User: Which surface of Ribonuclease P protein component 1, from Thermoproteota, does this minibinder cover?

Target: MKYTRRNIYFHELIGLEVEVIDHTDPTLRSVKGLVVDETKNTLRILTPSGEEKVIPKHGSKFLFKLPKTISVEVLGDLIIGRPEERLKRVKRGGRYE

Starting binder: SEEEIERAFEEAAEEAFSYFPGYRIERIYFEDPNGHPFDENGEGLQRVYVVLEAPSEAEEEEQQ

Predicted complex (target, then binder):
């Protein structure tokens, strides 16, 4: 990593605050807390009550709280895959290496 | 203030890309302290919302 932008080009979602602002499973809507784990198809969220909930990425809309009061809204269907696999797709451009 | 807004857009995009590399940004907007979106006179910027789309694979296909 030789440049500040490049040093921040890849961060895991673990450690971010997140809210499930929509989900096809109504019992998962409005779940919020801290991302403590991520798999290919799920996020594990630690709620303020201390409960961990596993949220399927499919059918979800997440609001991630990034530094500097930046919030990122993204459909969970778009972030299927582990962080390193998603980054690998970008580097290859899916079309070149 | 226009310069501040432009810088805020760029910072938001950079921060979003550090967590979601290769995604497209559909929209960036700001909220004032009362939670209402605004796009001008960014005094008291409180929150920047970035909406992401899937990577532009069709647009980033090698152009070939």
């Amino acid at each position: 990593m030789k440049y500040t932008r490049r040093n921040i080009y890849f961060h895991e979602l673990i450690g971010l605050e997140v809210e499930v602002i929509d989900h096809t499973d109504p019992t998962l809507r409005s779940v919020k807390g801290l991302v403590v784990d991520e798999t290919k198809n799920t996020l594990r969220i630690l709620t303020p009550s201390g409960e961990e909930k596993v949220i399927p990425k499919h059918g979800s809309k997440f609001l991630f709280k990034l530094p500097k009061t930046i919030s990122v809204e993204v459909l969970g269907d778009l972030i299927i895959g582990r962080p390193e696999e998603r980054l690998k797709r970008v580097k290859r451009g899916g079309r070149y290496e | 203030s226009e310069e501040e807004i432009e810088r805020a857009f760029e910072e938001a995009a950079e921060e979003a890309f550090s967590y979601f590399p290769g995604y497209r940004i559909e929209r960036i907007y700001f909220e004032d302290p009362n939670g209402h979106p605004f796009d001008e006179n960014g005094e008291g910027l409180q929150r920047v919302y970035v909406v992401l789309e899937a990577p532009s694979e069709a647009e980033e296909e090698e152009q070939q």

Advisor: It covers an exposed strand edge and the hydrophobic patch beside it. Binder V48, V50 and L52 form backbone hydrogen bonds with target T69, S71 and E73, while binder Y19 and F20 rest on the patch around target L13. All structures and outcomes here are computed, with none measured experimentally.

User: With this design as the baseline, what does E15L do?

Advisor: Binder E15, in the first helix, lies against target I70. Predicted affinity holds level, so the baseline stays. Leucine also reaches target L66 and P67, without evident benefit.

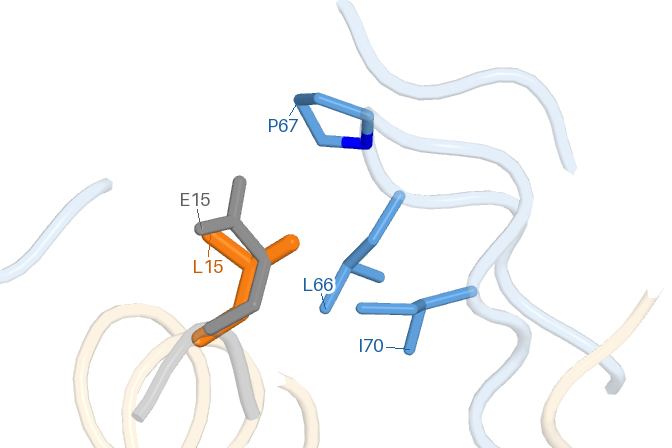
E15L beside target L66, P67 and I70, with the old side chain gray, the new one orange and target residues blue. Here and below, any dashes link polar atoms that lie close in one sampled model; only those that persist from model to model count as bonds in the text.

User: What about Y19H/V51H/L52M/A54Y?

Advisor: Helix residue Y19 contacts target H11, L13, L16, L66 and P67. On the binder's pairing strand, V51 meets target E73 and L52 meets target V72 and V74, while loop residue A54 grazes target L78. The calculation disfavors this candidate, and it is dropped. No reliable binding arrangement emerges; lost hydrophobic packing is plausible, but no single substitution can be blamed.

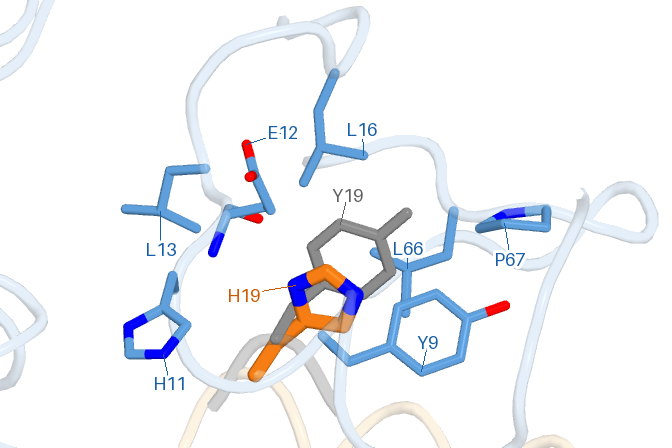
Y19H amid target H11, L13, L16, L66 and P67.

User: And S18P?

Advisor: S18, in the binder's first helix, shares a backbone hydrogen bond with target H11. Predicted affinity falls, so serine stays. The binder's placement becomes uncertain, perhaps because proline, which lacks an amide hydrogen, distorts the helix.

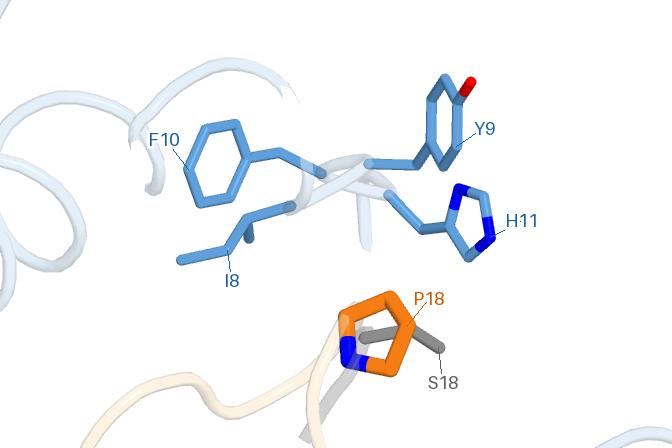
S18P near target I8, Y9, F10 and H11.

User: How does E14Y fare?

Advisor: Binder E14, on the same helix, has no lasting target contact. The calculation is indifferent, leaving the baseline unchanged. Tyrosine reaches target I8, possibly too peripheral a contact to matter.

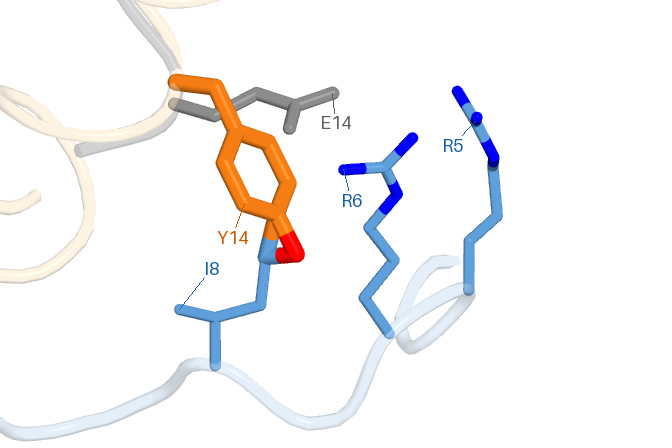
E14Y near target R5, R6 and I8.

User: What happens with Y49R?

Advisor: Y49, on the pairing strand, rests against target L63 and S71. The substitution is predicted to stabilize the complex and enters the baseline. Arginine keeps the L63 contact and forms a salt bridge with target E73, which probably outweighs binder V50 losing its packing against target V72.

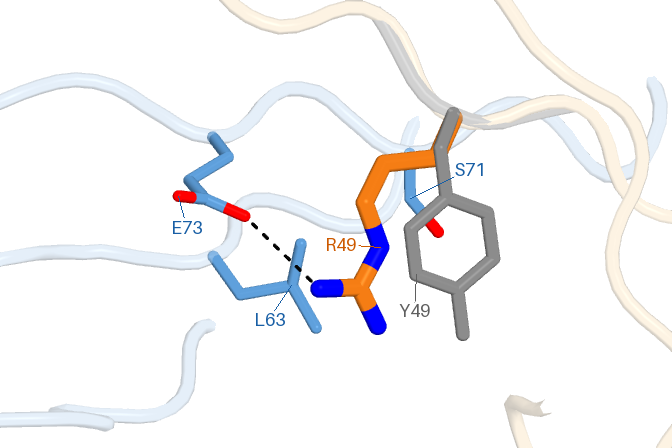
Y49R with target L63, S71 and E73.

User: And E62D?

Advisor: In this baseline, E62 in the binder's second helix makes no persistent target contact. Predicted affinity is about the same, so glutamate stays. Aspartate finds no partner either.

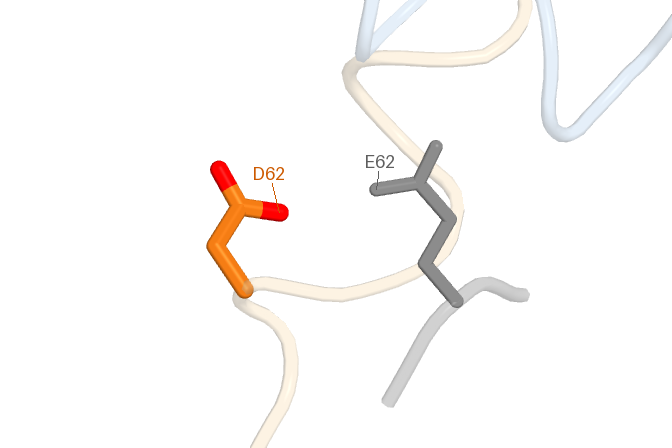
E62D, with the old binder overlaid on the new pose and no target residue close enough to draw.

User: What does E53R do?

Advisor: E53, on the pairing strand, only brushes target L78. This candidate is expected to be a stronger binder and becomes the baseline. Arginine likewise just skims L78, but binder L45 and R47 now meet target T69, so the effect may be indirect.

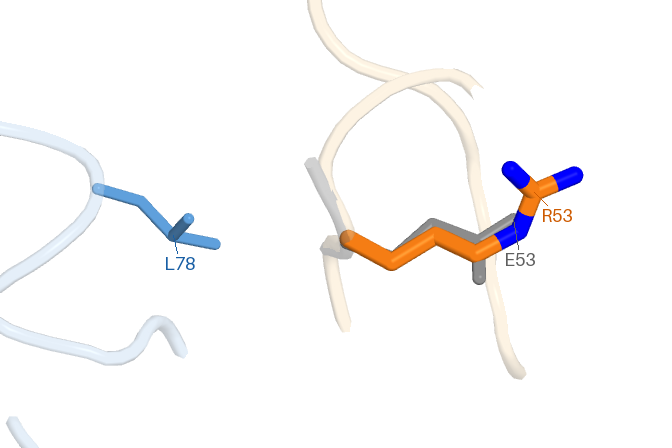
E53R beside target L78.

User: How about Y23L/D39P?

Advisor: Both lie in binder loops. Y23 leans on target L78 and hydrogen-bonds to its backbone, while D39 has no regular target partner. Predicted affinity rises, and both substitutions carry forward. Leucine keeps the packing without the hydrogen bond, and proline stays off the target. Binder R49 gains a hydrogen bond to target S71, while binder L45 leaves target T69. Leucine may suit this nonpolar spot, or proline may stiffen its loop; their effects cannot be separated.

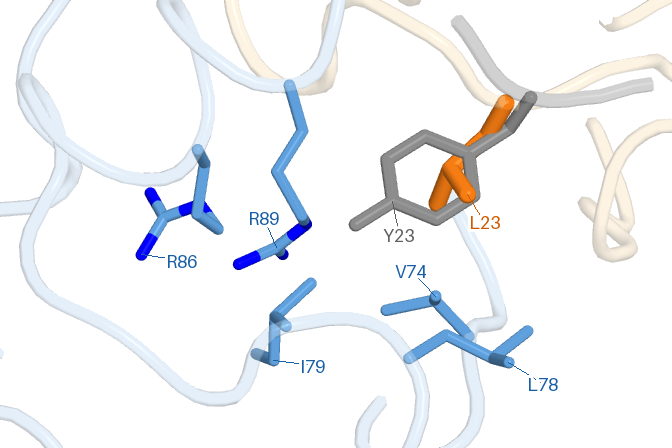
Y23L near target V74, L78, I79 and R86.

User: And G22F/R49E?

Advisor: Binder loop residue G22 grazes target V90, and R49 engages target L63, S71 and E73. The pair is predicted to destabilize the complex greatly and is discarded. Phenylalanine reaches target I79 and R86, but glutamate puts a negative charge beside target E73, and binder Y19 loses target L13. Trading a salt bridge for repulsion is a likely cause, though it is not isolated.

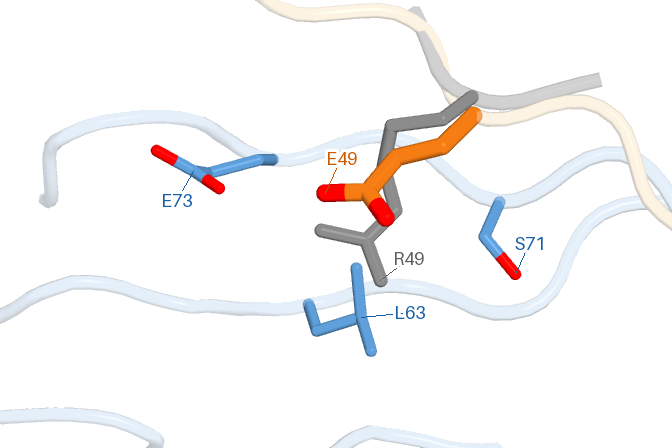
R49E with target L63, S71 and E73.

User: What about F17I/F20S/L23V/V51A?

Advisor: Binder F17 has no settled contact here, whereas loop residue F20 nestles among target L13, F64, V72, V74 and I79. Binder L23 and V51 touch target L78 and E73, respectively. A much weaker binder is expected, so the baseline stands. The candidate cannot be placed reliably. Small, polar serine probably leaves the hydrophobic patch unfilled, though the other substitutions may contribute.

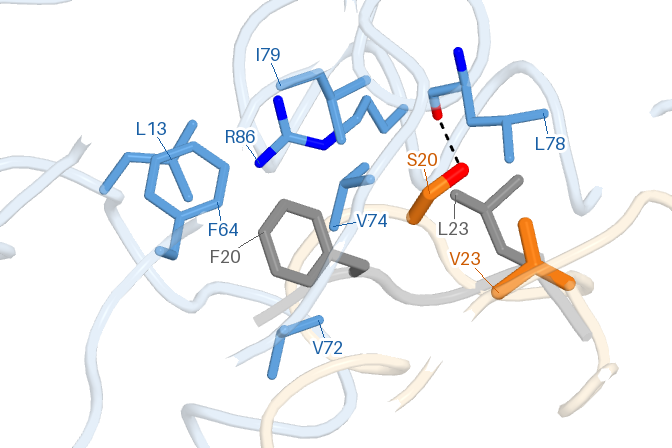
F20S/L23V among target L13, F64, V72, V74, L78 and I79.

User: What does Q46K change?

Advisor: Q46, in the loop before the pairing strand, lightly touches target T69. Predicted affinity hardly moves, and the baseline is kept. Lysine adds a backbone hydrogen bond with T69, apparently of little value alone.

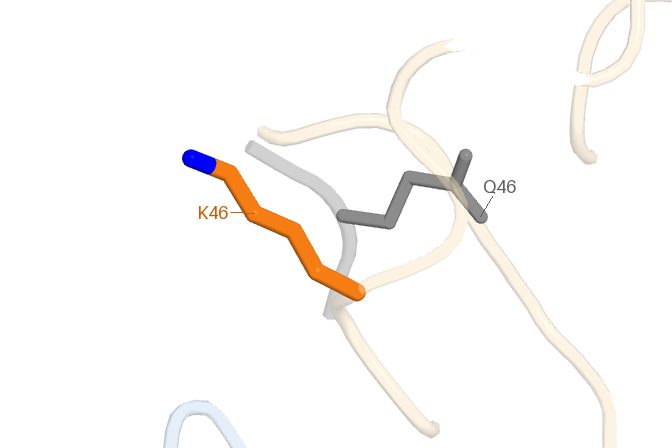
Q46K, with no target residue close enough to draw.

User: And E15W/G22S?

Advisor: Binder E15 now contacts target L66 and I70, and G22 skims target V90. The calculation has no preference, so neither substitution is kept. Tryptophan covers target P67, K68 and I70, while serine finds no partner. Binder E31 and R49 lose hydrogen bonds to target S71, perhaps offsetting the new packing.

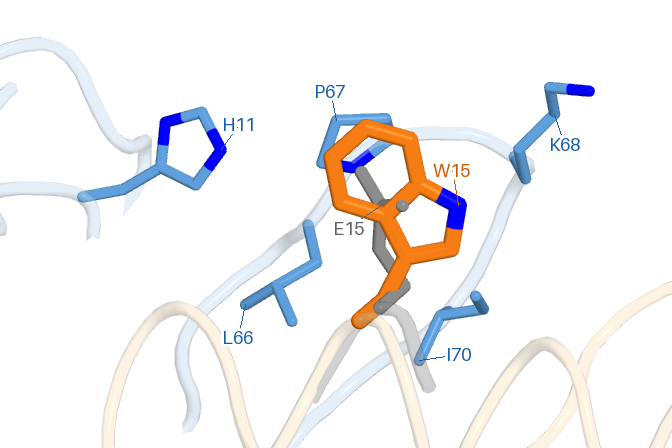
E15W near target L66, P67, K68 and I70.

User: How does E10K/L23F/V48M/L52K fare?

Advisor: Binder E10 has no stable contact, and L23 touches target L78. Binder V48 and L52 pair with the target's backbone, L52 also resting on target V72 and V74. Predicted affinity falls sharply, and the candidate is dropped. No dependable bound position emerges. Placing lysine's charge against two valines could be costly, but these substitutions are only seen together.

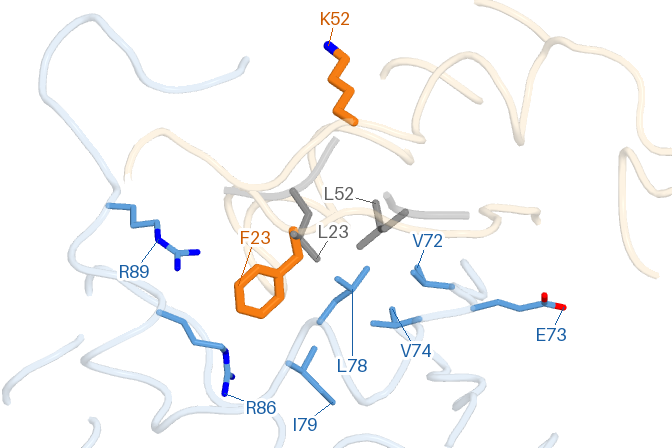
L23F/L52K near target V72, E73, V74 and L78.

User: What about I25P/F38A/L45I/Q46K?

Advisor: I25, in the binder's first strand, and loop residues F38 and L45 lack lasting target contacts; Q46 brushes target T69. This candidate is favored by the calculation and becomes the baseline. Lysine makes the backbone hydrogen bond with T69, the other three remain off the target, and binder R49 loses its hydrogen bond to target S71. Since Q46K alone is neutral, the others probably contribute, but the contacts do not explain how.

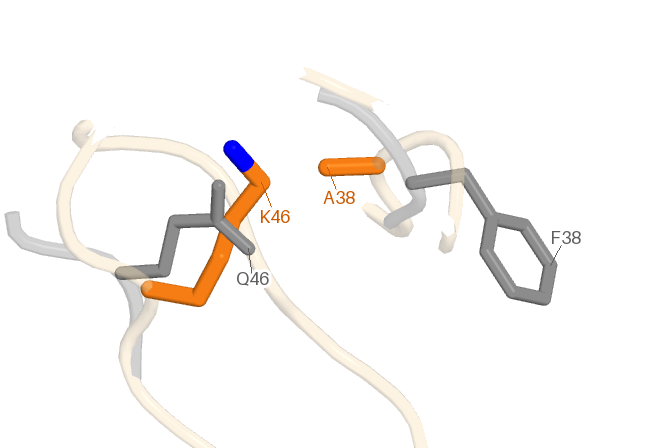
Q46K/F38A, with no target residue close enough to draw.

User: And V48I?

Advisor: Binder V48 pairs with the backbone of target T69 and S71. Predicted affinity is essentially unchanged, so valine stays. Isoleucine keeps those bonds, as might be expected of a similar side chain, though binder E11 and E15 lose packing against target K68 and L66, respectively.

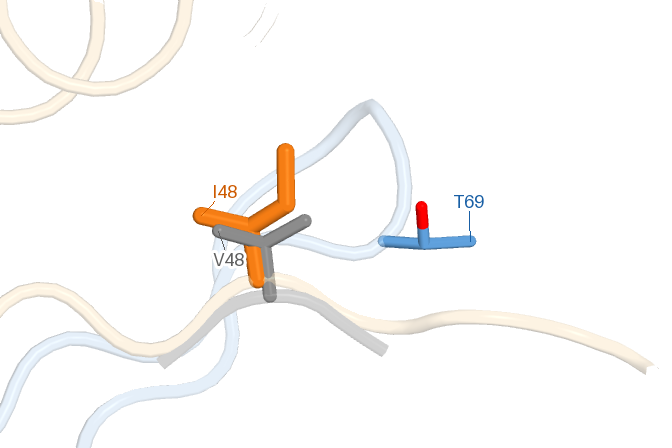
V48I beside target T69.

User: What does E11D/V50Y do?

Advisor: Binder E11, in the first helix, lies against target K68 in a salt bridge, and V50 pairs with the backbone of target S71 and E73. The calculation strongly disfavors the candidate, which is set aside. The shorter aspartate loses K68, while tyrosine keeps the backbone bonds and reaches target I70. Binder F20, R47 and R49 gain contacts, but binder E31 loses its hydrogen bond to target S71. The missing salt bridge, crowding by tyrosine, or both may be responsible.

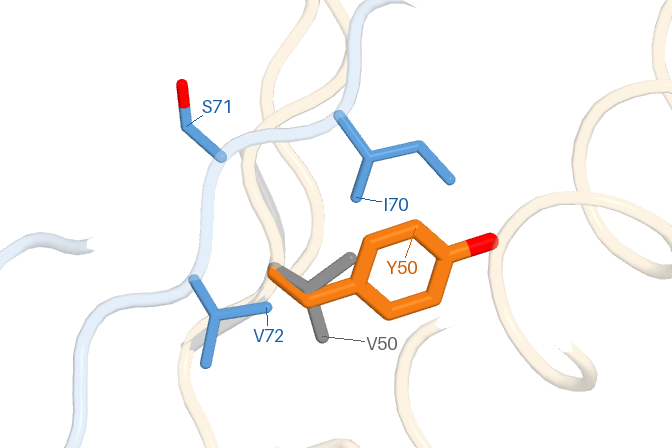
V50Y with target I70, S71 and V72.

User: And I28V?

Advisor: I28, in the binder's first strand, makes no consistent target contact. Comparable binding is expected, and the baseline stays. Valine also remains off the target. Binder E11 loses its packing and salt bridge with target K68, suggesting that this bridge is dispensable.

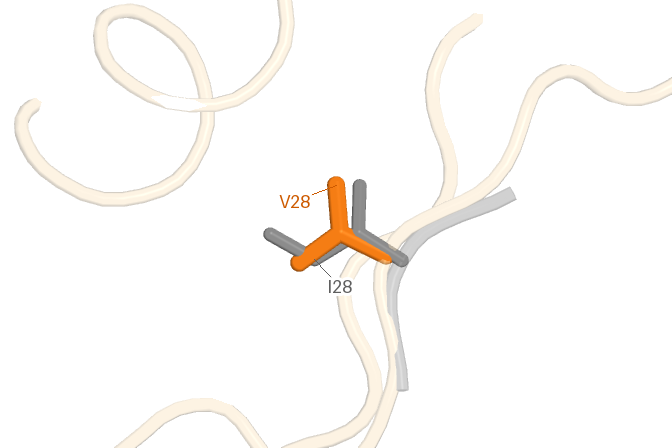
I28V, with no target residue close enough to draw.

User: Which design comes out best overall?

Advisor: The one carrying Y23L/I25P/F38A/D39P/L45I/Q46K/Y49R/E53R, which is expected to be a far stronger binder than the starting design and has a confidently modelled interface.

Its sequence: SEEEIERAFEEAAEEAFSYFPGLRPERIYFEDPNGHPAPENGEGIKRVRVVLRAPSEAEEEEQQ

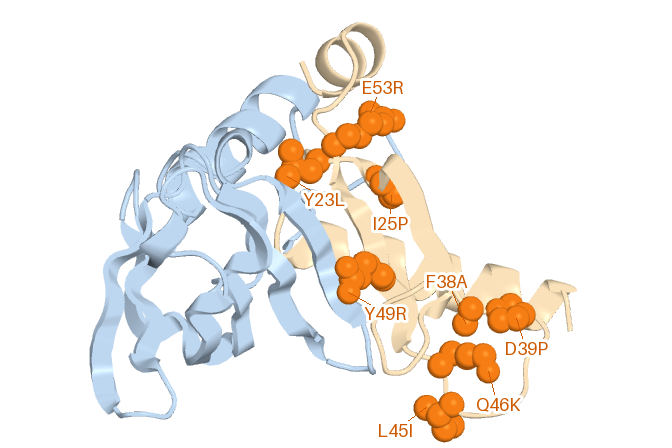
The whole final complex, with the target pale blue, the binder pale orange and side chains that differ from the start as orange spheres.

User: So what does this target want from a binder?

Advisor: The predictions favor a strand whose positions 48, 50 and 52 pair with the backbone of target T69, S71 and E73, with arginine at binder position 49 to meet E73's negative charge. Arginine is also favored at binder position 53, for less clear reasons. The favored designs cover the hydrophobic patch with the binder's aromatic Y19 and F20 and aliphatic L23 and L52, and keep binder S18 bonded to target H11.

They argue against proline at binder position 18. Judging only from combined substitutions, they also discourage an acid at 49, a small polar residue at 20, a charge at 52 and a bulky ring at 50. Extra hydrophobic contact from binder positions 14 and 15 brings no predicted gain.